# Reshaping a nanobody against a STAS-like domain

The starting design is a 119-residue nanobody modelled against a STAS-like domain-containing protein from Gammaproteobacteria, where it sits on a patch made mostly of loops. Every structure and every effect on binding here comes from computation, not experiment.

Target sequence: MSEKIAEFDIGIDFNAFPGGRFIADGPASGEEFRDQHLARLVAENDKVVIYFDNAMGYGSSFLEEAFGGLVRKKIIAREELLKKLDLRTEQDSVKNSVIEYIKKA

Starting nanobody: EVQLVESGGGLVQPGGSLRLSCAASGFTDDDGYSSWVRQAPGKGLEWVSYISDDGSYTNYADSVKGRFTISRDNSKNTLYLQMNSLRAEDTASYYCAREDEGDDGKLVWGQGTLVTVSS

Predicted structure:
């Protein structure tokens, strides 16, 4: 078995309108996405393909909590996460922000 | 204190146009994405459009694509929604919402402006 790959579409599989940072801030938060989906995906798979462009858009607080929060909470090592993620989006700013949040976490 | 004030709603015939405005004030950071959200009578909220903080990325619900245009004038702290080819189904209260980066990305909402599309 060469490689286990998961695909996840945030707008379809989670929520079409991502919210703020924490569960306490309201629905569809970065904390909620991380804890209910992303943590399992990165723990259980060799590669994780994330599609961004079926959600309406993303705030910086959502992205930092979801992706930076994986490293900050020690769910996965920074370099392993950077190698594991395949970020699929036409929005260069979203892709660059996610990478930067992981590097700085 | 942060504040969003919508204007430009009204009664319009099918096929007509309206331009909604949303004036923002009191935000400590001048960055944050903005959105238009609508609520038809007796229905839940429907997210209509999104614009990034610098205006470089926009998105629309499928139901309004090609008819509505979101734009932003940061020099005036004002968000716009140009609505063309209006249909009866577009009848709703329209709210602007803006991310407050200084408050964990929480959304600030306006009071809404009513758009009625009727013959």
């Amino acid at each position: 078995m060469s490689e286990k790959i998961a695909e996840f579409d945030i707008g379809i599989d989670f929520n079409a309108f991502p919210g703020g940072r924490f569960i306490a801030d309201g629905p569809a938060s970065g904390e909620e996405f991380r804890d209910q989906h992303l943590a399992r995906l990165v723990a259980e798979n060799d590669k994780v393909v994330i599609y961004f462009d079926n959600a309406m858009g993303y705030g910086s607080s959502f992205l930092e909590e979801a992706f930076g929060g994986l490293v900050r909470k020690k769910i996965i090592a920074r370099e392993e996460l950077l190698k594991k993620l395949d970020l699929r989006t036409e929005q260069d700013s979203v892709k660059n922000s996610v990478i930067e949040y992981i590097k700085k976490a | 204190e942060v504040q969003l004030v919508e204007s430009g709603g009204g009664l319009v015939q099918p096929g007509g146009s309206l331009r909604l405005s949303c004036a923002a004030s009191g935000f400590t950071d001048d960055d944050g994405y903005s959105s238009w959200v609508r609520q038809a009578p007796g229905k839940g909220l429907e997210w209509v459009s999104y614009i990034s903080d610098d205006g470089s990325y926009t998105n629309y619900a499928d139901s309004v694509k090609g008819r509505f245009t979101i734009s932003r004038d940061n020099s005036k702290n004002t968000l716009y929604l140009q609505m063309n080819s209006l249909r009866a189904e577009d009848t709703a209260s329209y709210y602007c919402a803006r991310e407050d980066e200084g408050d964990d990305g929480k959304l600030v909402w306006g009071q809404g402006t009513l758009v009625t599309v009727s013959s």

Numbering runs sequentially along each chain, not by an antibody scheme. The binder's Y33 (CDR1), W47 (framework), Y50 and N59 (both CDR2) gather around the target loop from M56 to G59, with W47 also touching target F17. Nearby, binder Y57 meets target Q91. From CDR3, E101 hydrogen-bonds to target S60, D104 lies against target R21 and F22, and K106 forms a salt bridge with target D25.

Each mutant is made from, and compared with, the best design so far, called the parent.

## 1. Y33Q

Y33Q leaves the binder's predicted hold on the target looser than the parent's. The tyrosine rests against target Y58 and G59. The mutant cannot be placed reliably, so its contacts offer no explanation, and Y33 stays.

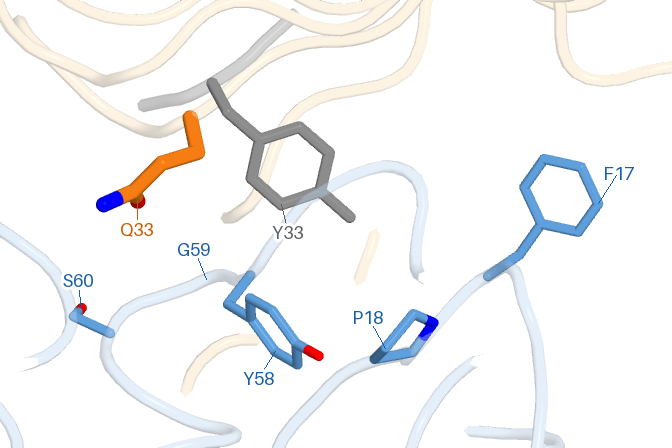
Y33Q near target Y58 and G59, with the old side chain in gray, the new one in orange and target residues in blue. Throughout, dashed lines are the polar contacts of just the one model drawn; the discussion ignores those that don't recur across predictions.

## 2. Y50L

With Y50L built in, the target is expected to find the binder a far looser partner. The tyrosine lies across target M56 and G57 and hydrogen-bonds to the backbone of target Y58. No trustworthy pose emerges for the mutant, but a shorter, branched leucine may be a poor substitute for a flat ring.

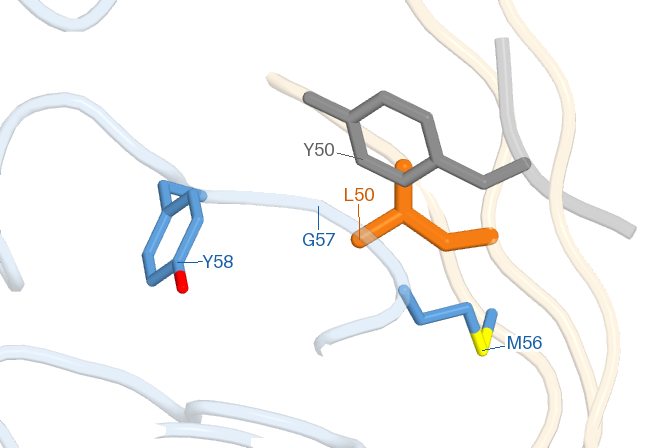
Y50L beside target M56, G57 and Y58.

## 3. Y57F

After Y57F, the binder is predicted to hold on about as tightly as the parent. Removing the hydroxyl costs a hydrogen bond to target Q91, but the ring still leans on that residue, suggesting that the bond adds little. The parent keeps its tyrosine.

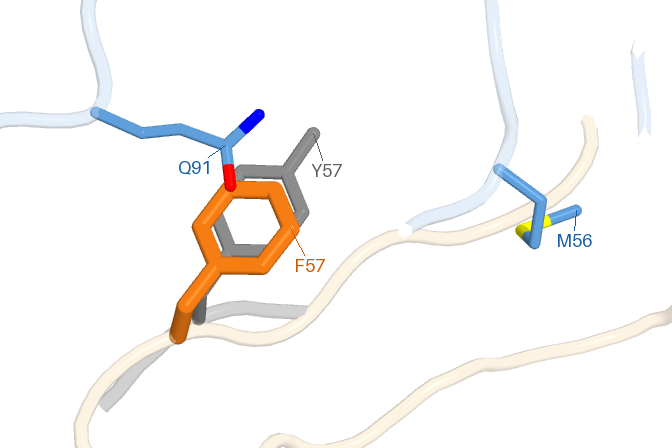
Y57F with target M56 and Q91.

## 4. Y50F

The Y50F mutant is predicted to bind more strongly and becomes the parent. It gives up the hydrogen bond to the target's Y58 backbone, while its ring covers M56, G57 and now Y58. A buried hydroxyl must shed its water, and this one's bond may not repay that cost.

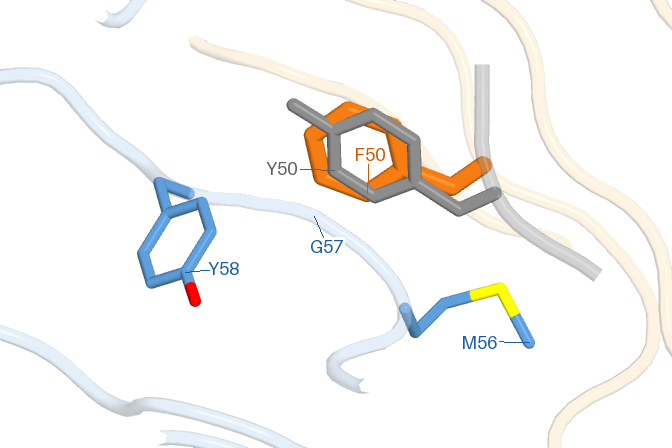
Y50F alongside target M56, G57 and Y58.

## 5. D104N

D104N brings a predicted gain in affinity and is carried forward. The aspartate puts a negative charge close to target D25. Asparagine, similar in shape but neutral, keeps the backbone-to-backbone hydrogen bond with target R21 and the contact with F22, and also settles against D25. Relief of charge repulsion is the likely reason.

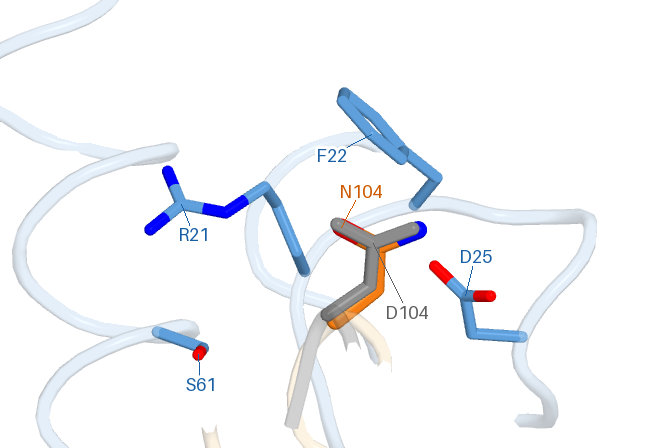
D104N among target R21, F22 and D25.

## 6. Y57A

Y57A loosens the modelled hold relative to the parent. Tyrosine presses against target Q91, whereas alanine only grazes Q91 and S93. A methyl group is probably too small to replace the ring's contact surface.

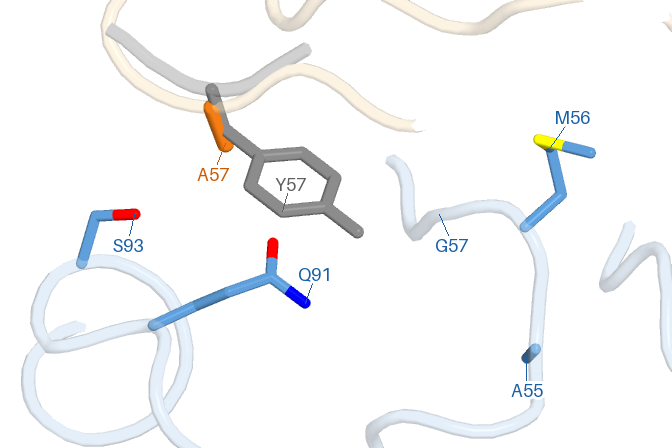
Y57A near target Q91 and S93.

## 7. Y57T

Given Y57T, the binder is expected to be a looser partner for the target. Threonine finds a hydrogen bond to target S93 but loses the packing against Q91. The new polar contact apparently does not make up for the missing ring.

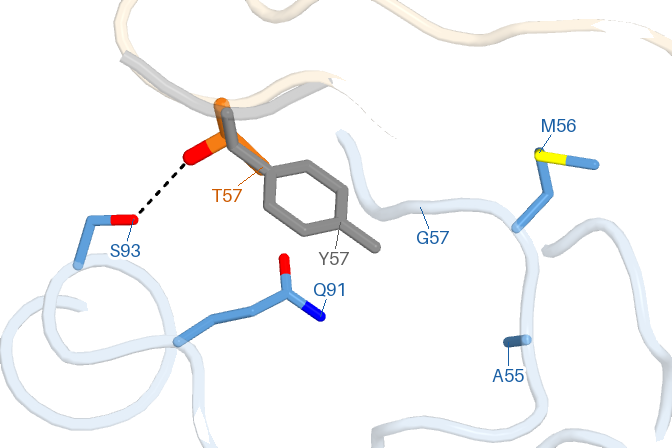
Y57T with target Q91 and S93.

## 8. Y57F

After Y57F, now on a parent carrying F50 and N104, the binder holds on more tightly in the model. The mutation is kept. Either ring rests on target Q91, so the contacts do not explain the gain. The same swap was neutral earlier, a reminder that a mutation's effect can depend on its background.

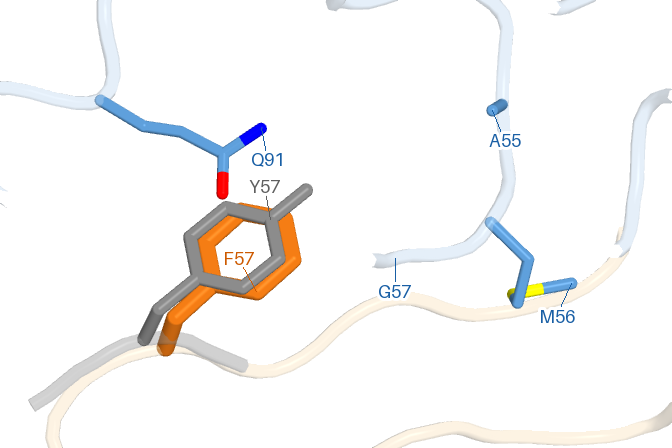
Y57F beside target M56, G57 and Q91.

## 9. F50Y

The F50Y mutant is predicted to bind far less strongly. The ring stays on target M56 and G57, and the restored hydroxyl again bonds to the Y58 backbone. Binder Y33, W47 and E101 pick up contacts too, while N59 stops packing against target M56. Extra hydrogen bonds are no guarantee of improvement, and this site again seems to prefer a ring without a polar tip.

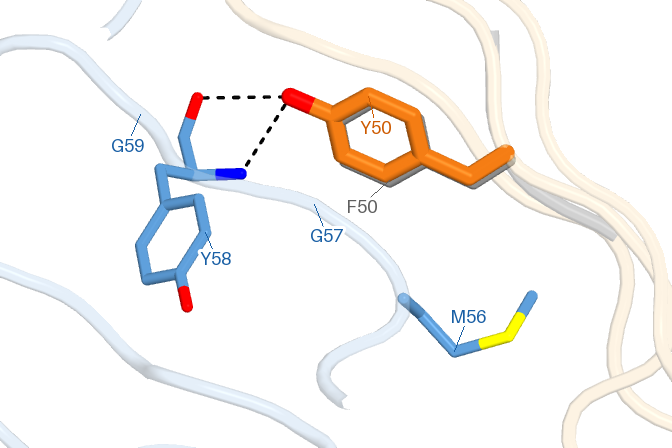
F50Y along the target loop from M56 to G59.

## 10. E99Y

E99Y gives a large predicted loss of affinity. This CDR3 glutamate only brushes target G59, S60 and S61. Tyrosine packs against G59 and the pose shifts: binder Y33 moves from G59 onto target M56, G57 and Y58, and binder N59 loses its hydrogen bond and packing with M56. The added bulk seems to displace a better arrangement.

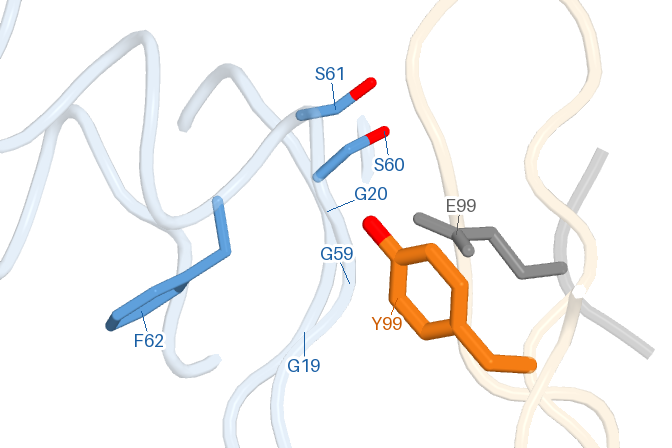
E99Y near target G59, S60 and S61.

## 11. N59H

N59H leaves the computed hold far looser than the parent's. Asparagine lies against target M56 and hydrogen-bonds to its backbone. Histidine does the same and also bonds to the backbone of target A55, while binder Y33, W47 and E101 gain contacts. These changes do not account for the loss.

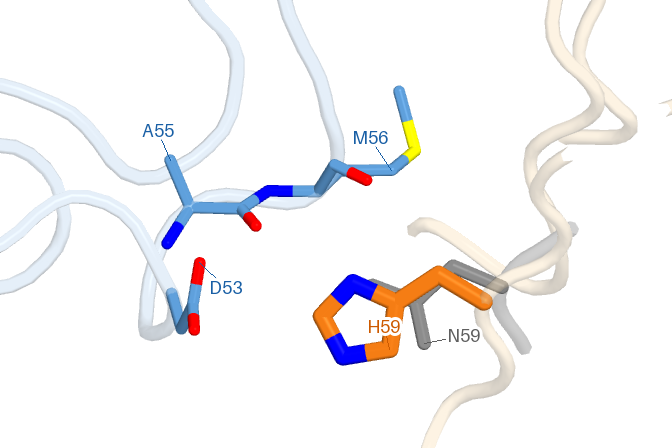
N59H with target D53, A55 and M56.

## 12. N59L

With N59L in place, the target is predicted to find the binder a far looser partner. A leucine side chain cannot make asparagine's hydrogen bond to the target's M56 backbone. That may contribute, although the mutant's pose is too uncertain to tell.

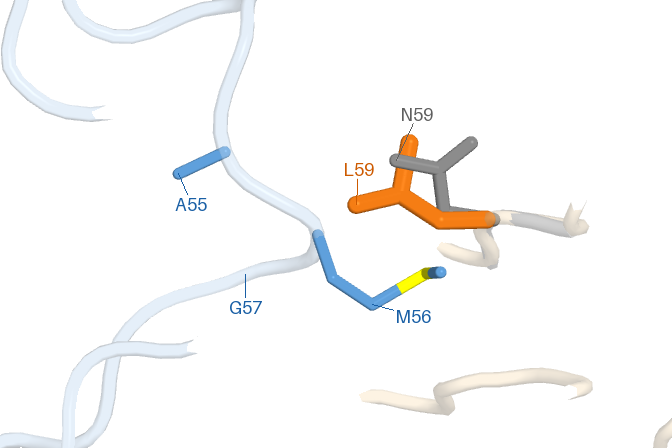
N59L laid onto the parent's pose, near target A55, M56 and G57.

## 13. F50L

After F50L, the modelled binder holds on far more loosely than the parent. Leucine still touches target M56 and G57, and binder Y33 and E101 add contacts with target Y58 and S61, respectively. Contacts alone give no reason, but both leucine mutants at this position suggest that a flat aromatic face fits the loop better.

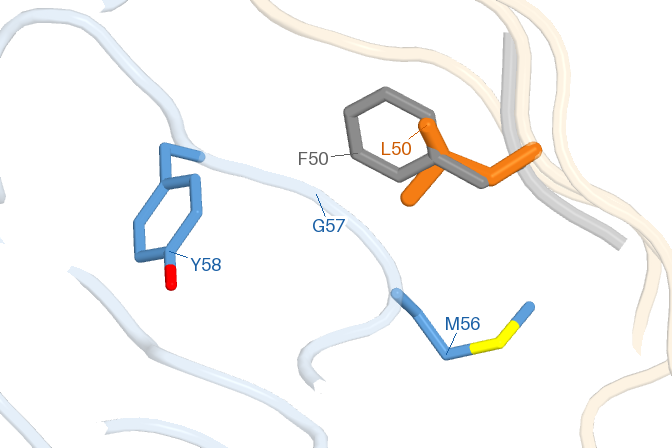
F50L beside target M56, G57 and Y58.

## 14. N59D

The N59D mutant is expected to bind far less strongly. Aspartate has no lasting contact with the target, and the pose shifts. Binder Y33 gains packing along target M56 to Y58, but W47 leaves target F17 and K106 loses its salt bridge to target D25. With histidine and leucine also faring badly, the position seems to need asparagine's combination of small size, neutrality and a hydrogen-bond donor.

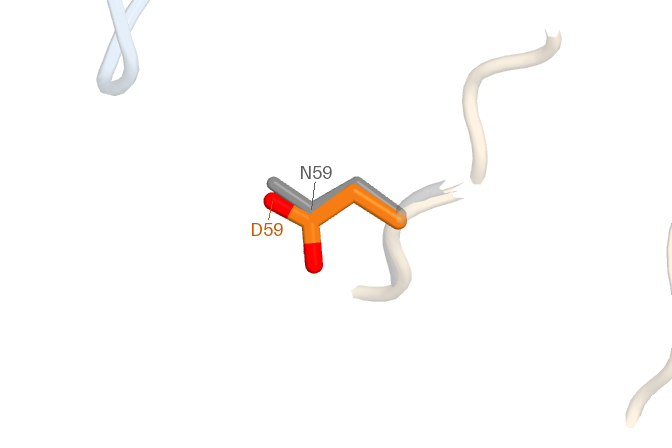
N59D, with the parent laid onto the new pose and no target residue close enough to draw.

## 15. F50M

F50M produces a large loss in predicted affinity. Where phenylalanine lies on target M56 and G57, methionine only skims M56 and Q91. New contacts from binder Y33 and E101 do not compensate. Being hydrophobic is apparently not enough here without the ring's shape.

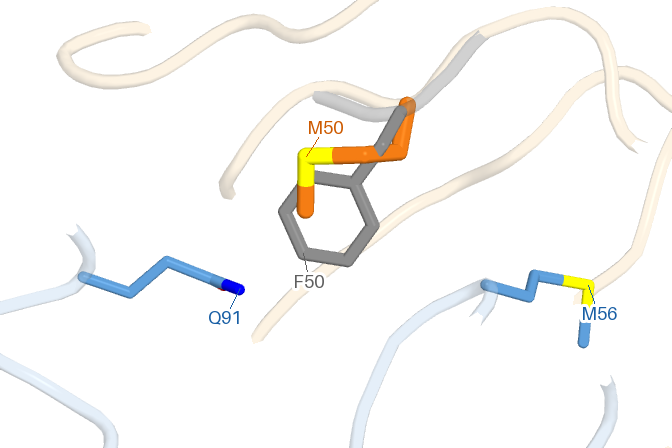
F50M near target M56 and Q91, with the parent laid onto the new pose.

## 16. Y33P

Y33P tightens the predicted hold, and this mutant becomes the parent. Proline keeps the contact with target G59, and binder E101 gains a hydrogen bond to target S61. Glutamine fared worse here on an earlier parent, so simply removing the tyrosine is unlikely to be the explanation. Proline's restricted backbone may instead steady CDR1 in a useful shape.

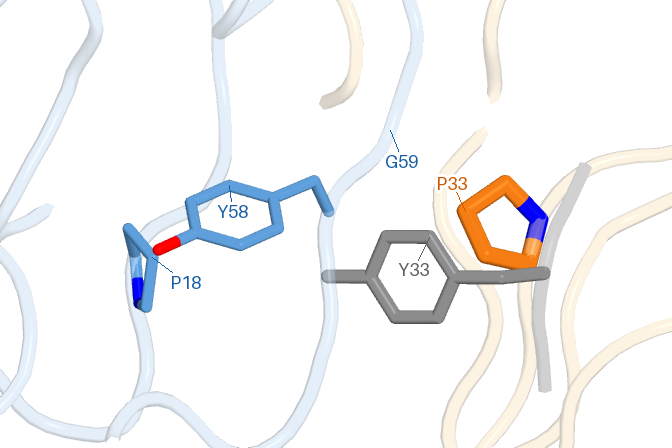
Y33P with target P18, Y58 and G59.

## 17. D103Y

With D103Y, the target is expected to find the binder much the same partner. Aspartate and tyrosine alike make only glancing contact with target D25, so this CDR3 position probably lies too far out to matter much. D103 stays.

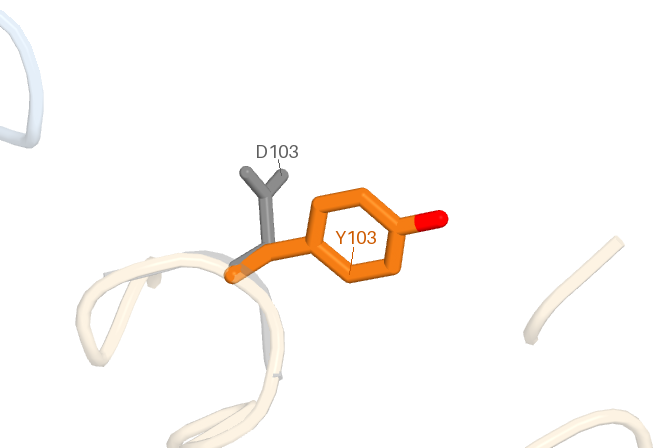
D103Y, with no target residue near enough to be drawn.

## 18. E101Q

After E101Q, the binder is predicted to hold on more loosely than the parent. Glutamate hydrogen-bonds to the backbones and side chains of target S60 and S61, while glutamine keeps only the bond to the S60 side chain. A charged carboxylate, accepting through both oxygens, probably suits these helical serines better than an amide does.

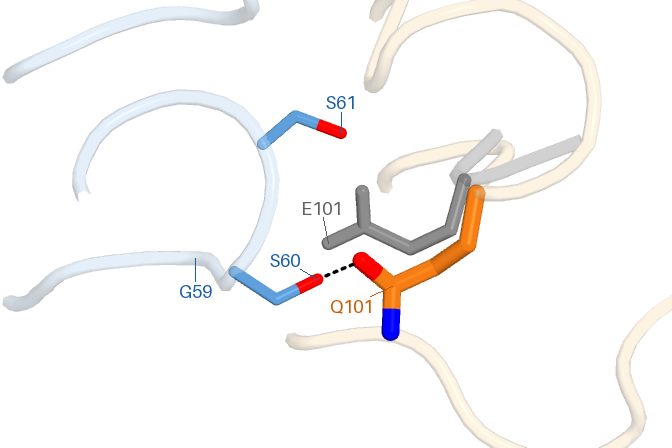
E101Q beside target G59, S60 and S61.

## 19. F57M

The F57M mutant is computed to bind less strongly, so F57 stays. Both side chains rest against target Q91, leaving no obvious lost contact. Together with alanine and threonine, the result suggests a preference for a broad, rigid ring.

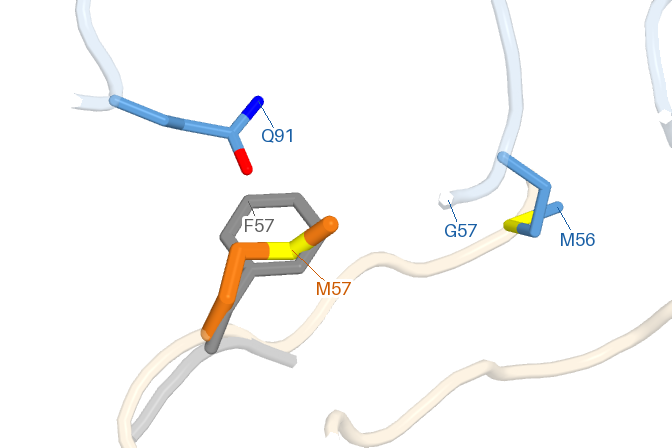
F57M near target M56, G57 and Q91.

## The final design and what the target wants

The best design carries Y33P, Y50F, Y57F and D104N. It is predicted to bind far better than the starting nanobody, and its interface is modelled with confidence.

Final nanobody: EVQLVESGGGLVQPGGSLRLSCAASGFTDDDGPSSWVRQAPGKGLEWVSFISDDGSFTNYADSVKGRFTISRDNSKNTLYLQMNSLRAEDTASYYCAREDEGDNGKLVWGQGTLVTVSS

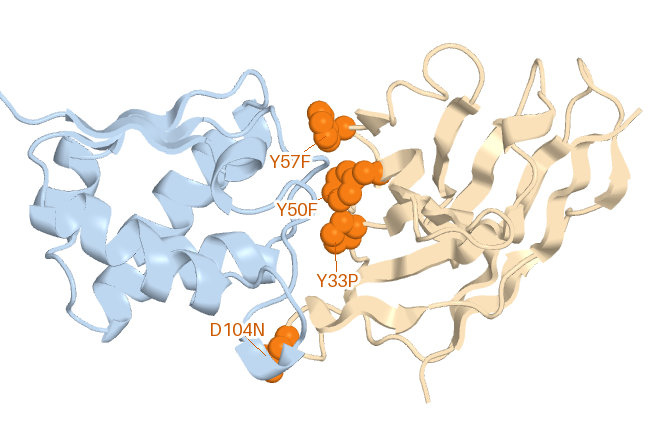
The final complex, with the target in pale blue, the binder in pale orange and the side chains changed by Y33P, Y50F, Y57F and D104N as orange spheres.

In CDR2, the predictions favor plain aromatic rings: F50 over target M56, G57 and Y58, and F57 against target Q91. They also favor keeping N59 bonded to the target's M56 backbone. Around these, a compact P33 meets target G59, and W47, never mutated, rests on target F17.

In CDR3, they favor charges matched to their surroundings. That means a negative E101 at target S60 and S61, where the G105 backbone also bonds to S61, and a neutral N104 beside target D25. The positive K106, also never mutated, pairs with D25.

The predictions argue against a hydroxyl at binder position 50, non-aromatic side chains at 50 or 57, and glutamine at 33 or 101. They also disfavor a bulky tyrosine at 99, a negative charge at 104, and histidine, leucine or aspartate in place of N59.